# Nanobody substitutions against an endonuclease domain-containing protein

The target is an endonuclease domain-containing protein from uncultured Selenomonas sp., possibly just one domain of it.

Target sequence: MRHFRATPYAKARSKELRRDMTASERHLWYDYLSKHTPRFHRQRPIGPYVADFFCPDATLIIELDGDVHGGEAQIQHDDQRTHYLENYGFRIIRFRSKDIFKNFEGICAEIENAIGDPTIKGKRY

Starting nanobody, numbered sequentially along the chain: QVQLVESGGGLVQAGGSLRLSCAASGRSLRNLTFGWFRQAPGKEREFVAAIRWSDGSTYYADSVKGRFTISRDNAKNTVYLQMNSLKPEDTAVYYCAARYYFGDYDDPSYYLYWGQGTQVTVSS

Here is the predicted structure of the unmutated complex.
């Protein structure tokens, strides 16, 4: 079992984010992931970053991309985050936040697919 | 993908019994809830019963409580609906369905996977 130390900043940020979850994050967590086997964690600090949802057994990170447009700085930050996490063996799968409400059951099915198939990663939109 | 195949329907006299089966395949069932729905001609699809695969928790429509029992067999990846004390109003096509949403079990819009249905006819 691999353990990744979170920085003190990421730990504090993680606690703040858990208190202020978006509606899409709350829907995915409380209506599916919180009772999932294998287990997910929410707003998990991993190194300098905080993962929206993380399944240790599948080494799978789920991230919900909001409606905010990706400017150049945001694109570079997302690439840096993805590179760091993938370099340490994590897989990142991304969903659009609005699709959590529009296609909830389909999103859950895609998460099940990703757990069962380690080649699945990236944006699912 | 989860595929669902119902069987066990047929013609039975009022007061009789039938057991429906729903064989599931395609992926792990661990995080699914299974439901039985029924639809009589000219009527809307009606919730009958549900079972959560992981822990066997069950839920029933009031109209079938005490007469129908939903169960599952982990080894066979199969959900059952035991129907006792059948009445003519139980006549319908019965559908097996499955969903991931952890909430109200009686809303068919949350069920992602559906079988083709099996006819149950209860004669007087």
């Amino acid at each position: 079992m691999r353990h990744f130390r979170a920085t003190p900043y990421a730990k504090a940020r993680s606690k703040e984010l858990r208190r202020d979850m978006t509606a899409s994050e709350r829907h995915l967590w409380y209506d599916y992931l919180s009772k999932h086997t294998p287990r997910f964690h929410r707003q998990r600090p991993i190194g300098p970053y905080v993962a929206d949802f993380f399944c240790p057994d599948a080494t799978l990170i789920i991230e919900l991309d909001g409606d905010v447009h990706g400017g150049e700085a945001q694109i570079q930050h997302d690439d840096q985050r993805t590179h760091y996490l993938e370099n340490y063996g994590f897989r990142i799968i991304r969903f659009r936040s609005k699709d959590i409400f529009k296609n909830f059951e389909g999103i859950c099915a895609e998460i099940e697919n990703a757990i069962g198939d380690p080649t699945i990663k990236g944006k699912r939109y | 993908q989860v595929q669902l195949v119902e069987s066990g329907g047929g013609l039975v006299q009022a007061g009789g019994s039938l057991r429906l089966s729903c064989a599931a395949s395609g992926r792990s069932l661990r995080n699914l809830t299974f439901g039985w729905f029924r639809q009589a001609p000219g009527k809307e699809r009606e919730f009958v019963a549900a079972i959560r695969w992981s822990d066997g928790s069950t839920y029933y429509a009031d109209s079938v409580k005490g007469r129908f029992t939903i169960s599952r067999d982990n080894a066979k990846n199969t959900v059952y609906l035991q129907m006792n004390s059948l009445k003519p109003e139980d006549t319908a096509v019965y559908y097996c369905a499955a969903r991931y949403y952890f909430g109200d079990y009686d809303d068919p819009s949350y069920y992602l996977y559906w079988g083709q249905g099996t006819q149950v006819t209860v004669s007087s």

All structures and binding outcomes here are predicted, not measured.

## N31R+Y101R

Q: Is predicted binding weaker or stronger with N31R+Y101R than in the starting design, the first running best?

A: Much weaker. Binder N31, in CDR1, hydrogen-bonds to target H36, E112 and the T37 backbone. Binder Y101, in CDR3, rests against target H27, D31 and F104. With arginines there, no reliable complex emerges. Their long, charged chains may replace neither the compact amide nor the flat ring.

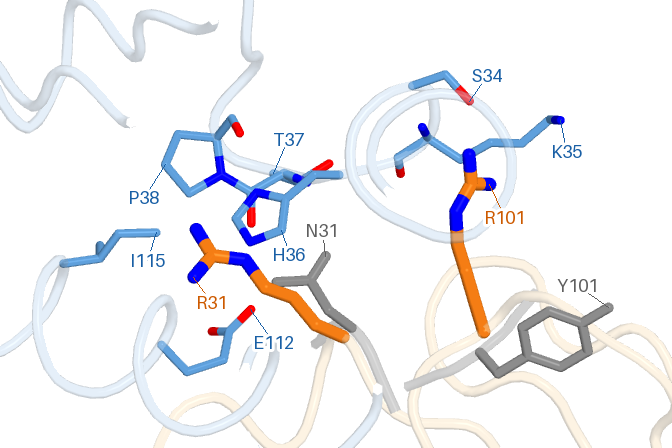
N31R+Y101R overlaid on the earlier pose near target H36, T37 and E112, with old side chains gray, new ones orange and target residues blue. Throughout, dashed lines are the polar contacts of just the one model drawn; the text counts only contacts that most of the models share.

## N31D+Y110L

Q: What would you expect from N31D+Y110L?

A: Expect far weaker binding, with an uncertain pose. Aspartate matches asparagine's size, but loses the side-chain hydrogen-bond donor and would bring negative charge near target E112. Binder Y110, in CDR3, only grazes target E105, so N31D is the likelier cause.

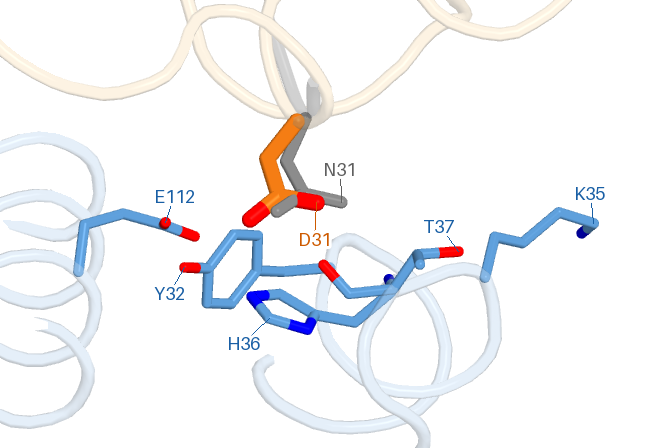
N31D overlaid on the earlier pose near target H36, T37 and E112.

## F102Q+Y110G

Q: In which direction does F102Q+Y110G shift predicted affinity?

A: Upward, making this the running best. In CDR3, Q102 keeps phenylalanine's backbone hydrogen bond to target D31 and its packing against D31 and K35. It also reaches target Y32 and hydrogen-bonds to its backbone, which a phenyl ring cannot do. Binder G110 still skims target E105, while binder R99 gains a salt bridge to that glutamate. Either substitution could be responsible.

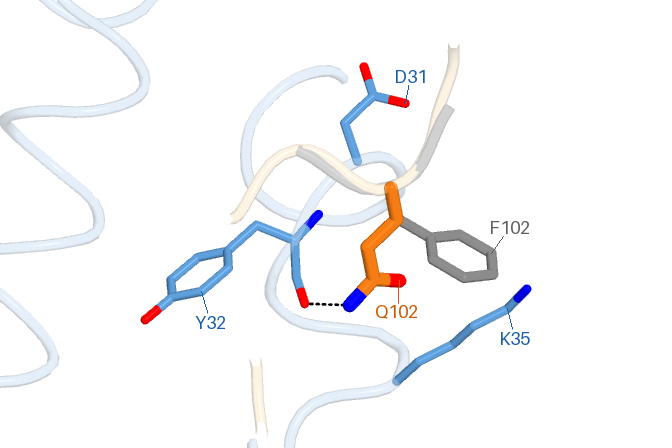
F102Q beside target D31, Y32 and K35.

## Y100F+Y101H

Q: In your opinion, does Y100F+Y101H push modelled affinity up or down?

A: Down, sharply, and the binder has no dependable placement. Binder Y100, in CDR3, lies against target Y32, C108, A109 and E112, and both tyrosines hydrogen-bond through their backbones to target E105. Phenylalanine drops a hydroxyl, and histidine is smaller and more polar, so simply keeping aromatic rings seems insufficient.

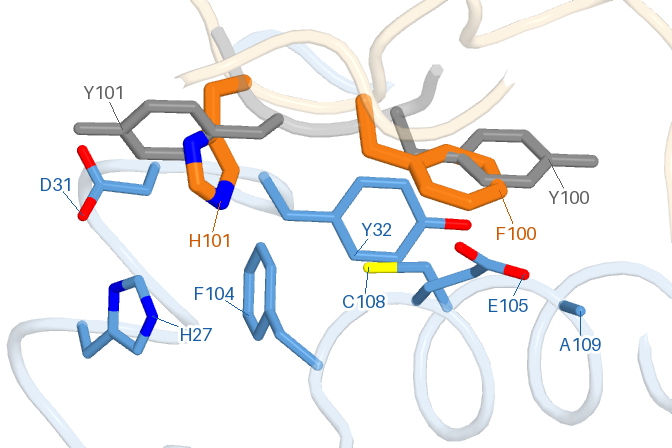
Y100F+Y101H among target H27, Y32, F104 and C108.

## R52H+Y100I

Q: Which is predicted to bind more strongly, R52H+Y100I or the running best?

A: The running best, by far. Replacing binder R52, in CDR2, should ease repulsion from nearby target K35, yet the variant finds no convincing pose. Branched isoleucine may cover the surface around target Y32 and C108 poorly compared with tyrosine.

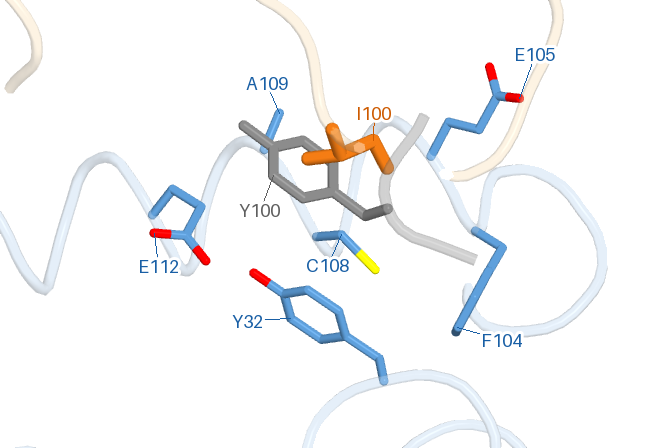
Y100I near target Y32, C108 and A109.

## N31L+Y100R+L112W

Q: Is the binder predicted to be weaker or stronger with N31L+Y100R+L112W?

A: Much weaker, with no trustworthy complex. Leucine cannot make binder N31's side-chain hydrogen bonds, and arginine puts charge against a partly nonpolar patch. Tryptophan adds bulk where binder L112, in CDR3, meets target E105. Any of these could contribute.

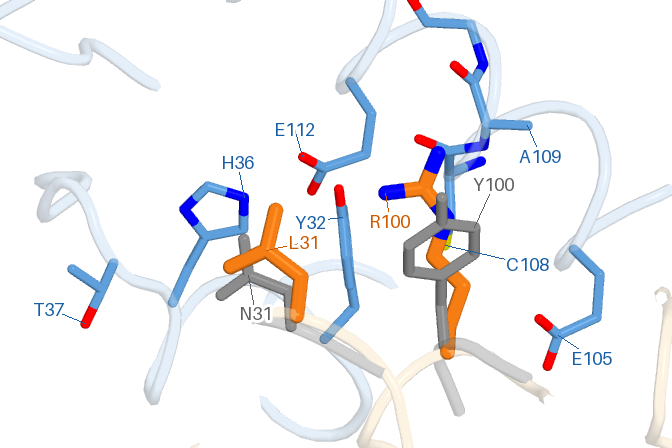
Y100R and N31L overlaid on the earlier pose near target Y32, H36, C108 and E112.

## Y101H+Y113I

Q: What should we expect if Y101H+Y113I is tested against the target?

A: Expect much weaker binding and no settled pose. Binder Y113, at the end of CDR3, only brushes target A109. Y101H now appears in a second poor variant, suggesting that histidine fits less well against target H27 and F104, though Y113I could also disturb the loop.

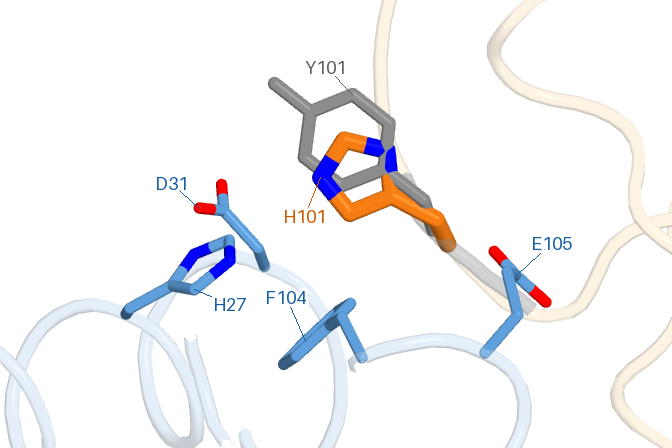
Y101H beside target H27, D31 and F104.

## R52S+Y100G

Q: Can you predict which way R52S+Y100G moves affinity?

A: Downward; it likely drops steeply, and the docking is unreliable. Serine removes the positive charge near target K35, but glycine removes the entire side chain that covers target Y32, C108 and A109. Any electrostatic relief is probably outweighed by lost packing.

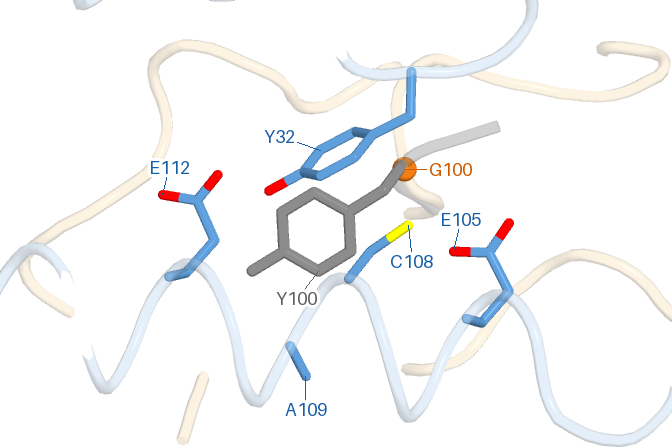
Y100G overlaid on the earlier pose near target Y32, C108 and A109.

## R30Q+N31T+Q102Y

Q: Would you say R30Q+N31T+Q102Y pushes computed affinity up or down?

A: Far down, leaving the pose in doubt. Binder R30, in CDR1, leans on target T37, and binder Q102 meets target D31, Y32 and K35. Threonine is polar but may not reach N31's partners. With all these contacts altered together, the cause is unresolved.

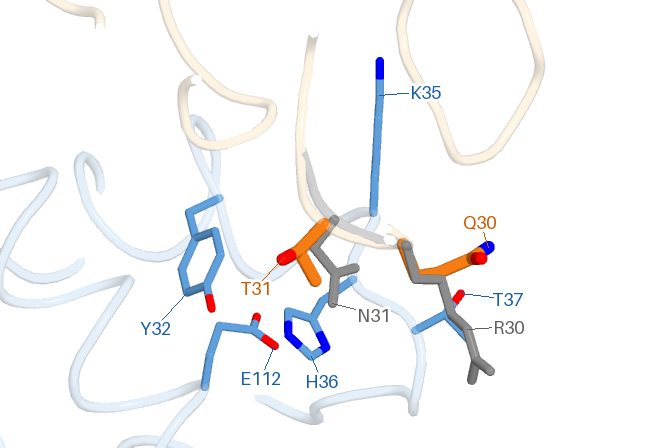
N31T and R30Q overlaid on the earlier pose near target H36, T37 and E112.

## S54Y+G110R+L112Y

Q: How does S54Y+G110R+L112Y rank against the running best in predicted binding?

A: The variant appears stronger and takes over as the running best. In CDR2, S54 has no lasting contact, whereas Y54 lies against target K35. Binder Y112 extends leucine's contact with target E105 to G106 and A109, small helix residues that plausibly leave room for a ring. Binder R110 hardly meets the target.

The binder loses R99's salt bridge, but its S28 now hydrogen-bonds to target E112, its R27 reaches target G116, and its Y100 packs against target E105.

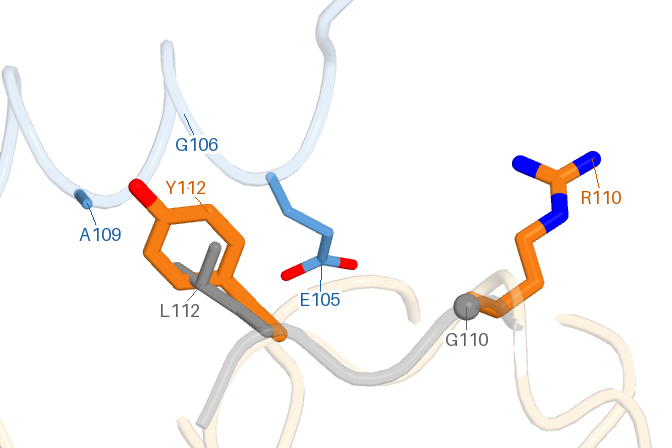
L112Y and G110R near target E105, G106 and A109.

## S28T+Y54S+Y112L

Q: Weaker or stronger in the prediction: the binder with S28T+Y54S+Y112L?

A: Weaker. Reverting both tyrosines gives up their packing on target K35, G106 and A109. In CDR1, T28 lacks serine's hydrogen bond to target E112, and binder Y100 loses its packing on target E105. New hydrogen bonds from binder R27 and R30 to the target backbone apparently do not compensate.

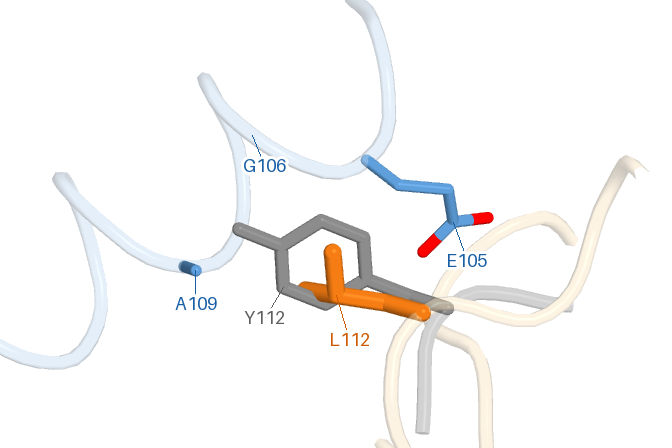
Y112L near target E105, G106 and A109.

## N31I+Y113P

Q: What would you expect on applying N31I+Y113P?

A: Expect far weaker binding, without a credible pose. Isoleucine offers no side-chain hydrogen bonds to target H36 or E112. Proline replaces a residue with little target contact, but could distort the base of CDR3.

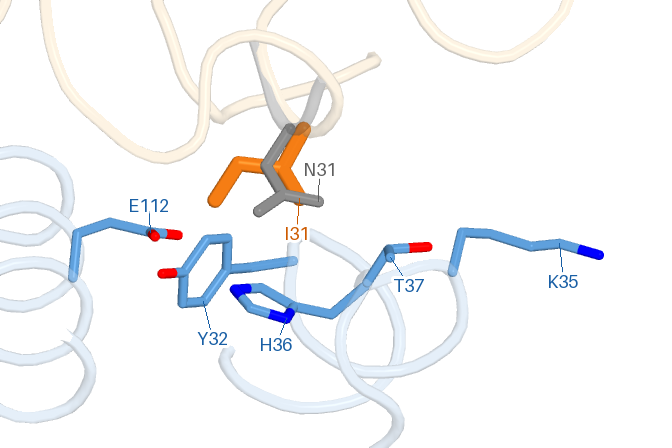
N31I overlaid on the earlier pose near target H36, T37 and E112.

## S28G+R110G

Q: Which direction do you predict for affinity with S28G+R110G?

A: Upward; it likely rises, and the variant becomes the running best. Binder G28 gives up the hydrogen bond to target E112, which is evidently dispensable. Position 110 stays marginal, but binder R99 regains its salt bridge to target E105. That bridge also appears with the earlier change to G110, so glycine may help CDR3 position R99, although neither substitution is tested alone.

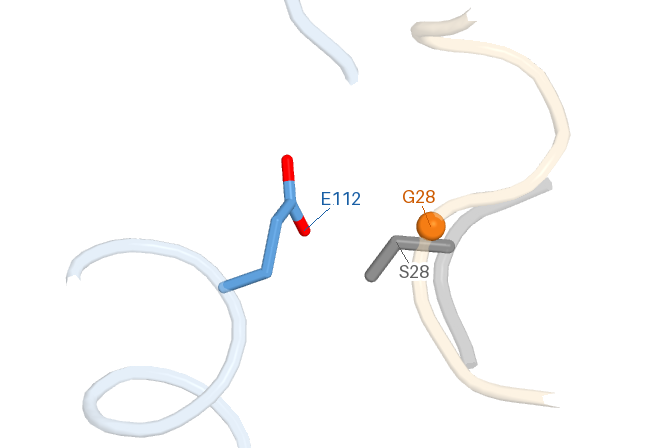
S28G beside target E112.

## N31P+Y54W+Y101T

Q: What is your view: does N31P+Y54W+Y101T send predicted affinity up or down?

A: Down, by a wide margin, with no clear binding position. Proline removes binder N31's amide and constrains CDR1, while threonine is probably too small to span target H27, D31 and F104. These changes obscure whether tryptophan suits target K35.

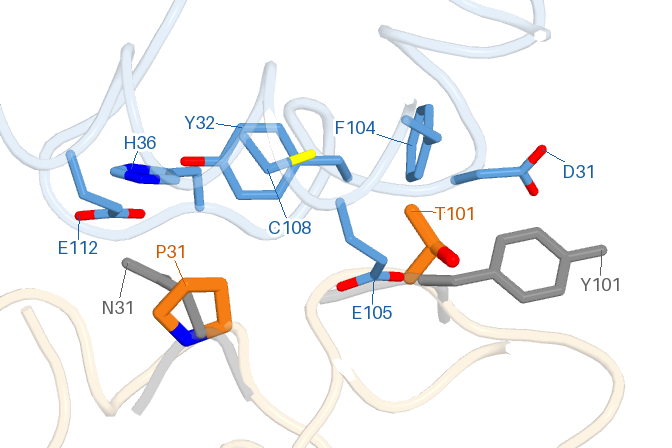
N31P and Y101T overlaid on the earlier pose near target D31, H36, F104 and E112.

## G28F+Y100L+Y113T

Q: Between G28F+Y100L+Y113T and the running best, which should bind more strongly?

A: The running best is predicted to be far stronger, and the variant cannot be placed reliably. Binder positions 28 and 113 are peripheral, so suspicion falls on Y100L. Leucine is hydrophobic but, like every replacement tried there, lacks tyrosine's combination of ring and hydroxyl.

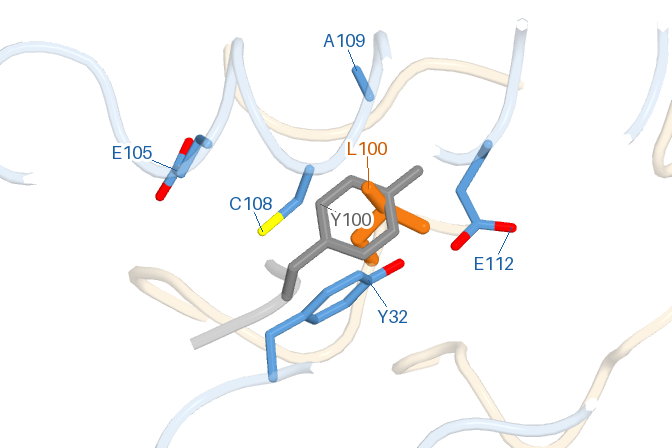
Y100L near target Y32, C108 and A109.

## G28P+Y112L

Q: Does G28P+Y112L make modelled binding weaker or stronger?

A: Much weaker, although a pose persists. Binder L112 again touches target E105 without reaching G106 or A109, and P28 has no stable contact. Binder R27 shifts from target G116 to E112 and N113. The drop exceeds that of the earlier Y112L variant, so proline may add a penalty by reshaping CDR1.

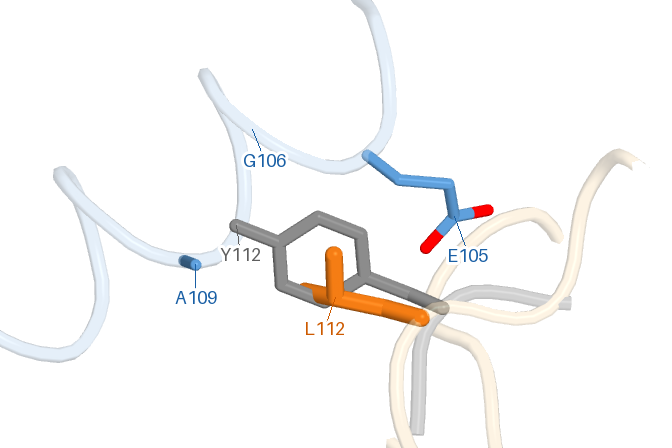
Y112L beside target E105, G106 and A109.

## S28G+S54Y+F102Q+Y110G+L112Y

The overall best carries these substitutions. It is predicted to bind far more strongly than the starting design, with a confidently modelled interface.

Final sequence: QVQLVESGGGLVQAGGSLRLSCAASGRGLRNLTFGWFRQAPGKEREFVAAIRWYDGSTYYADSVKGRFTISRDNAKNTVYLQMNSLKPEDTAVYYCAARYYQGDYDDPSGYYYWGQGTQVTVSS

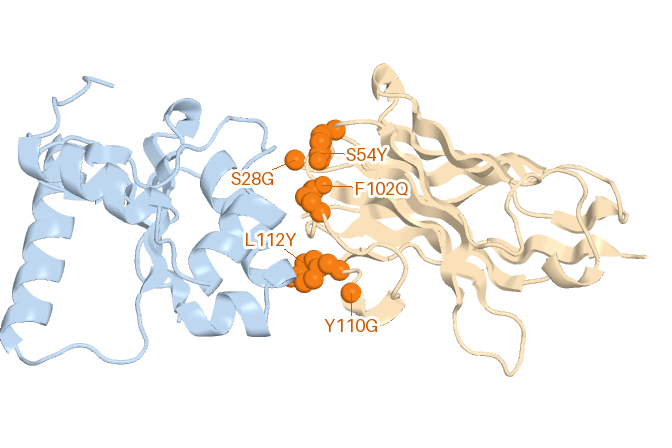
The final complex, with the target pale blue, the binder pale orange and side chains that differ from the start as orange spheres.

## What the target wants from a binder

The predictions favor keeping binder N31, a small neutral amide for target H36, T37 and E112. They also favor tyrosines at binder 100 and 101, covering target Y32, C108 and A109 and target H27, D31 and F104, with backbone hydrogen bonds to target E105. Every variant altering these positions loses a reliable pose, though always with several substitutions at once.

Around this core, they favor binder Y112 against the target's E105, G106 and A109 helix surface, binder Y54 against target K35, and binder R99 paired with target E105. Binder Q102 is favored too, though it ends up contacting only target D31. Glycines at binder 28 and 110 may help through loop shape.

The predictions argue against charged, aliphatic or smaller replacements in the core, shrinking binder Y112 to leucine, and probably proline in CDR1.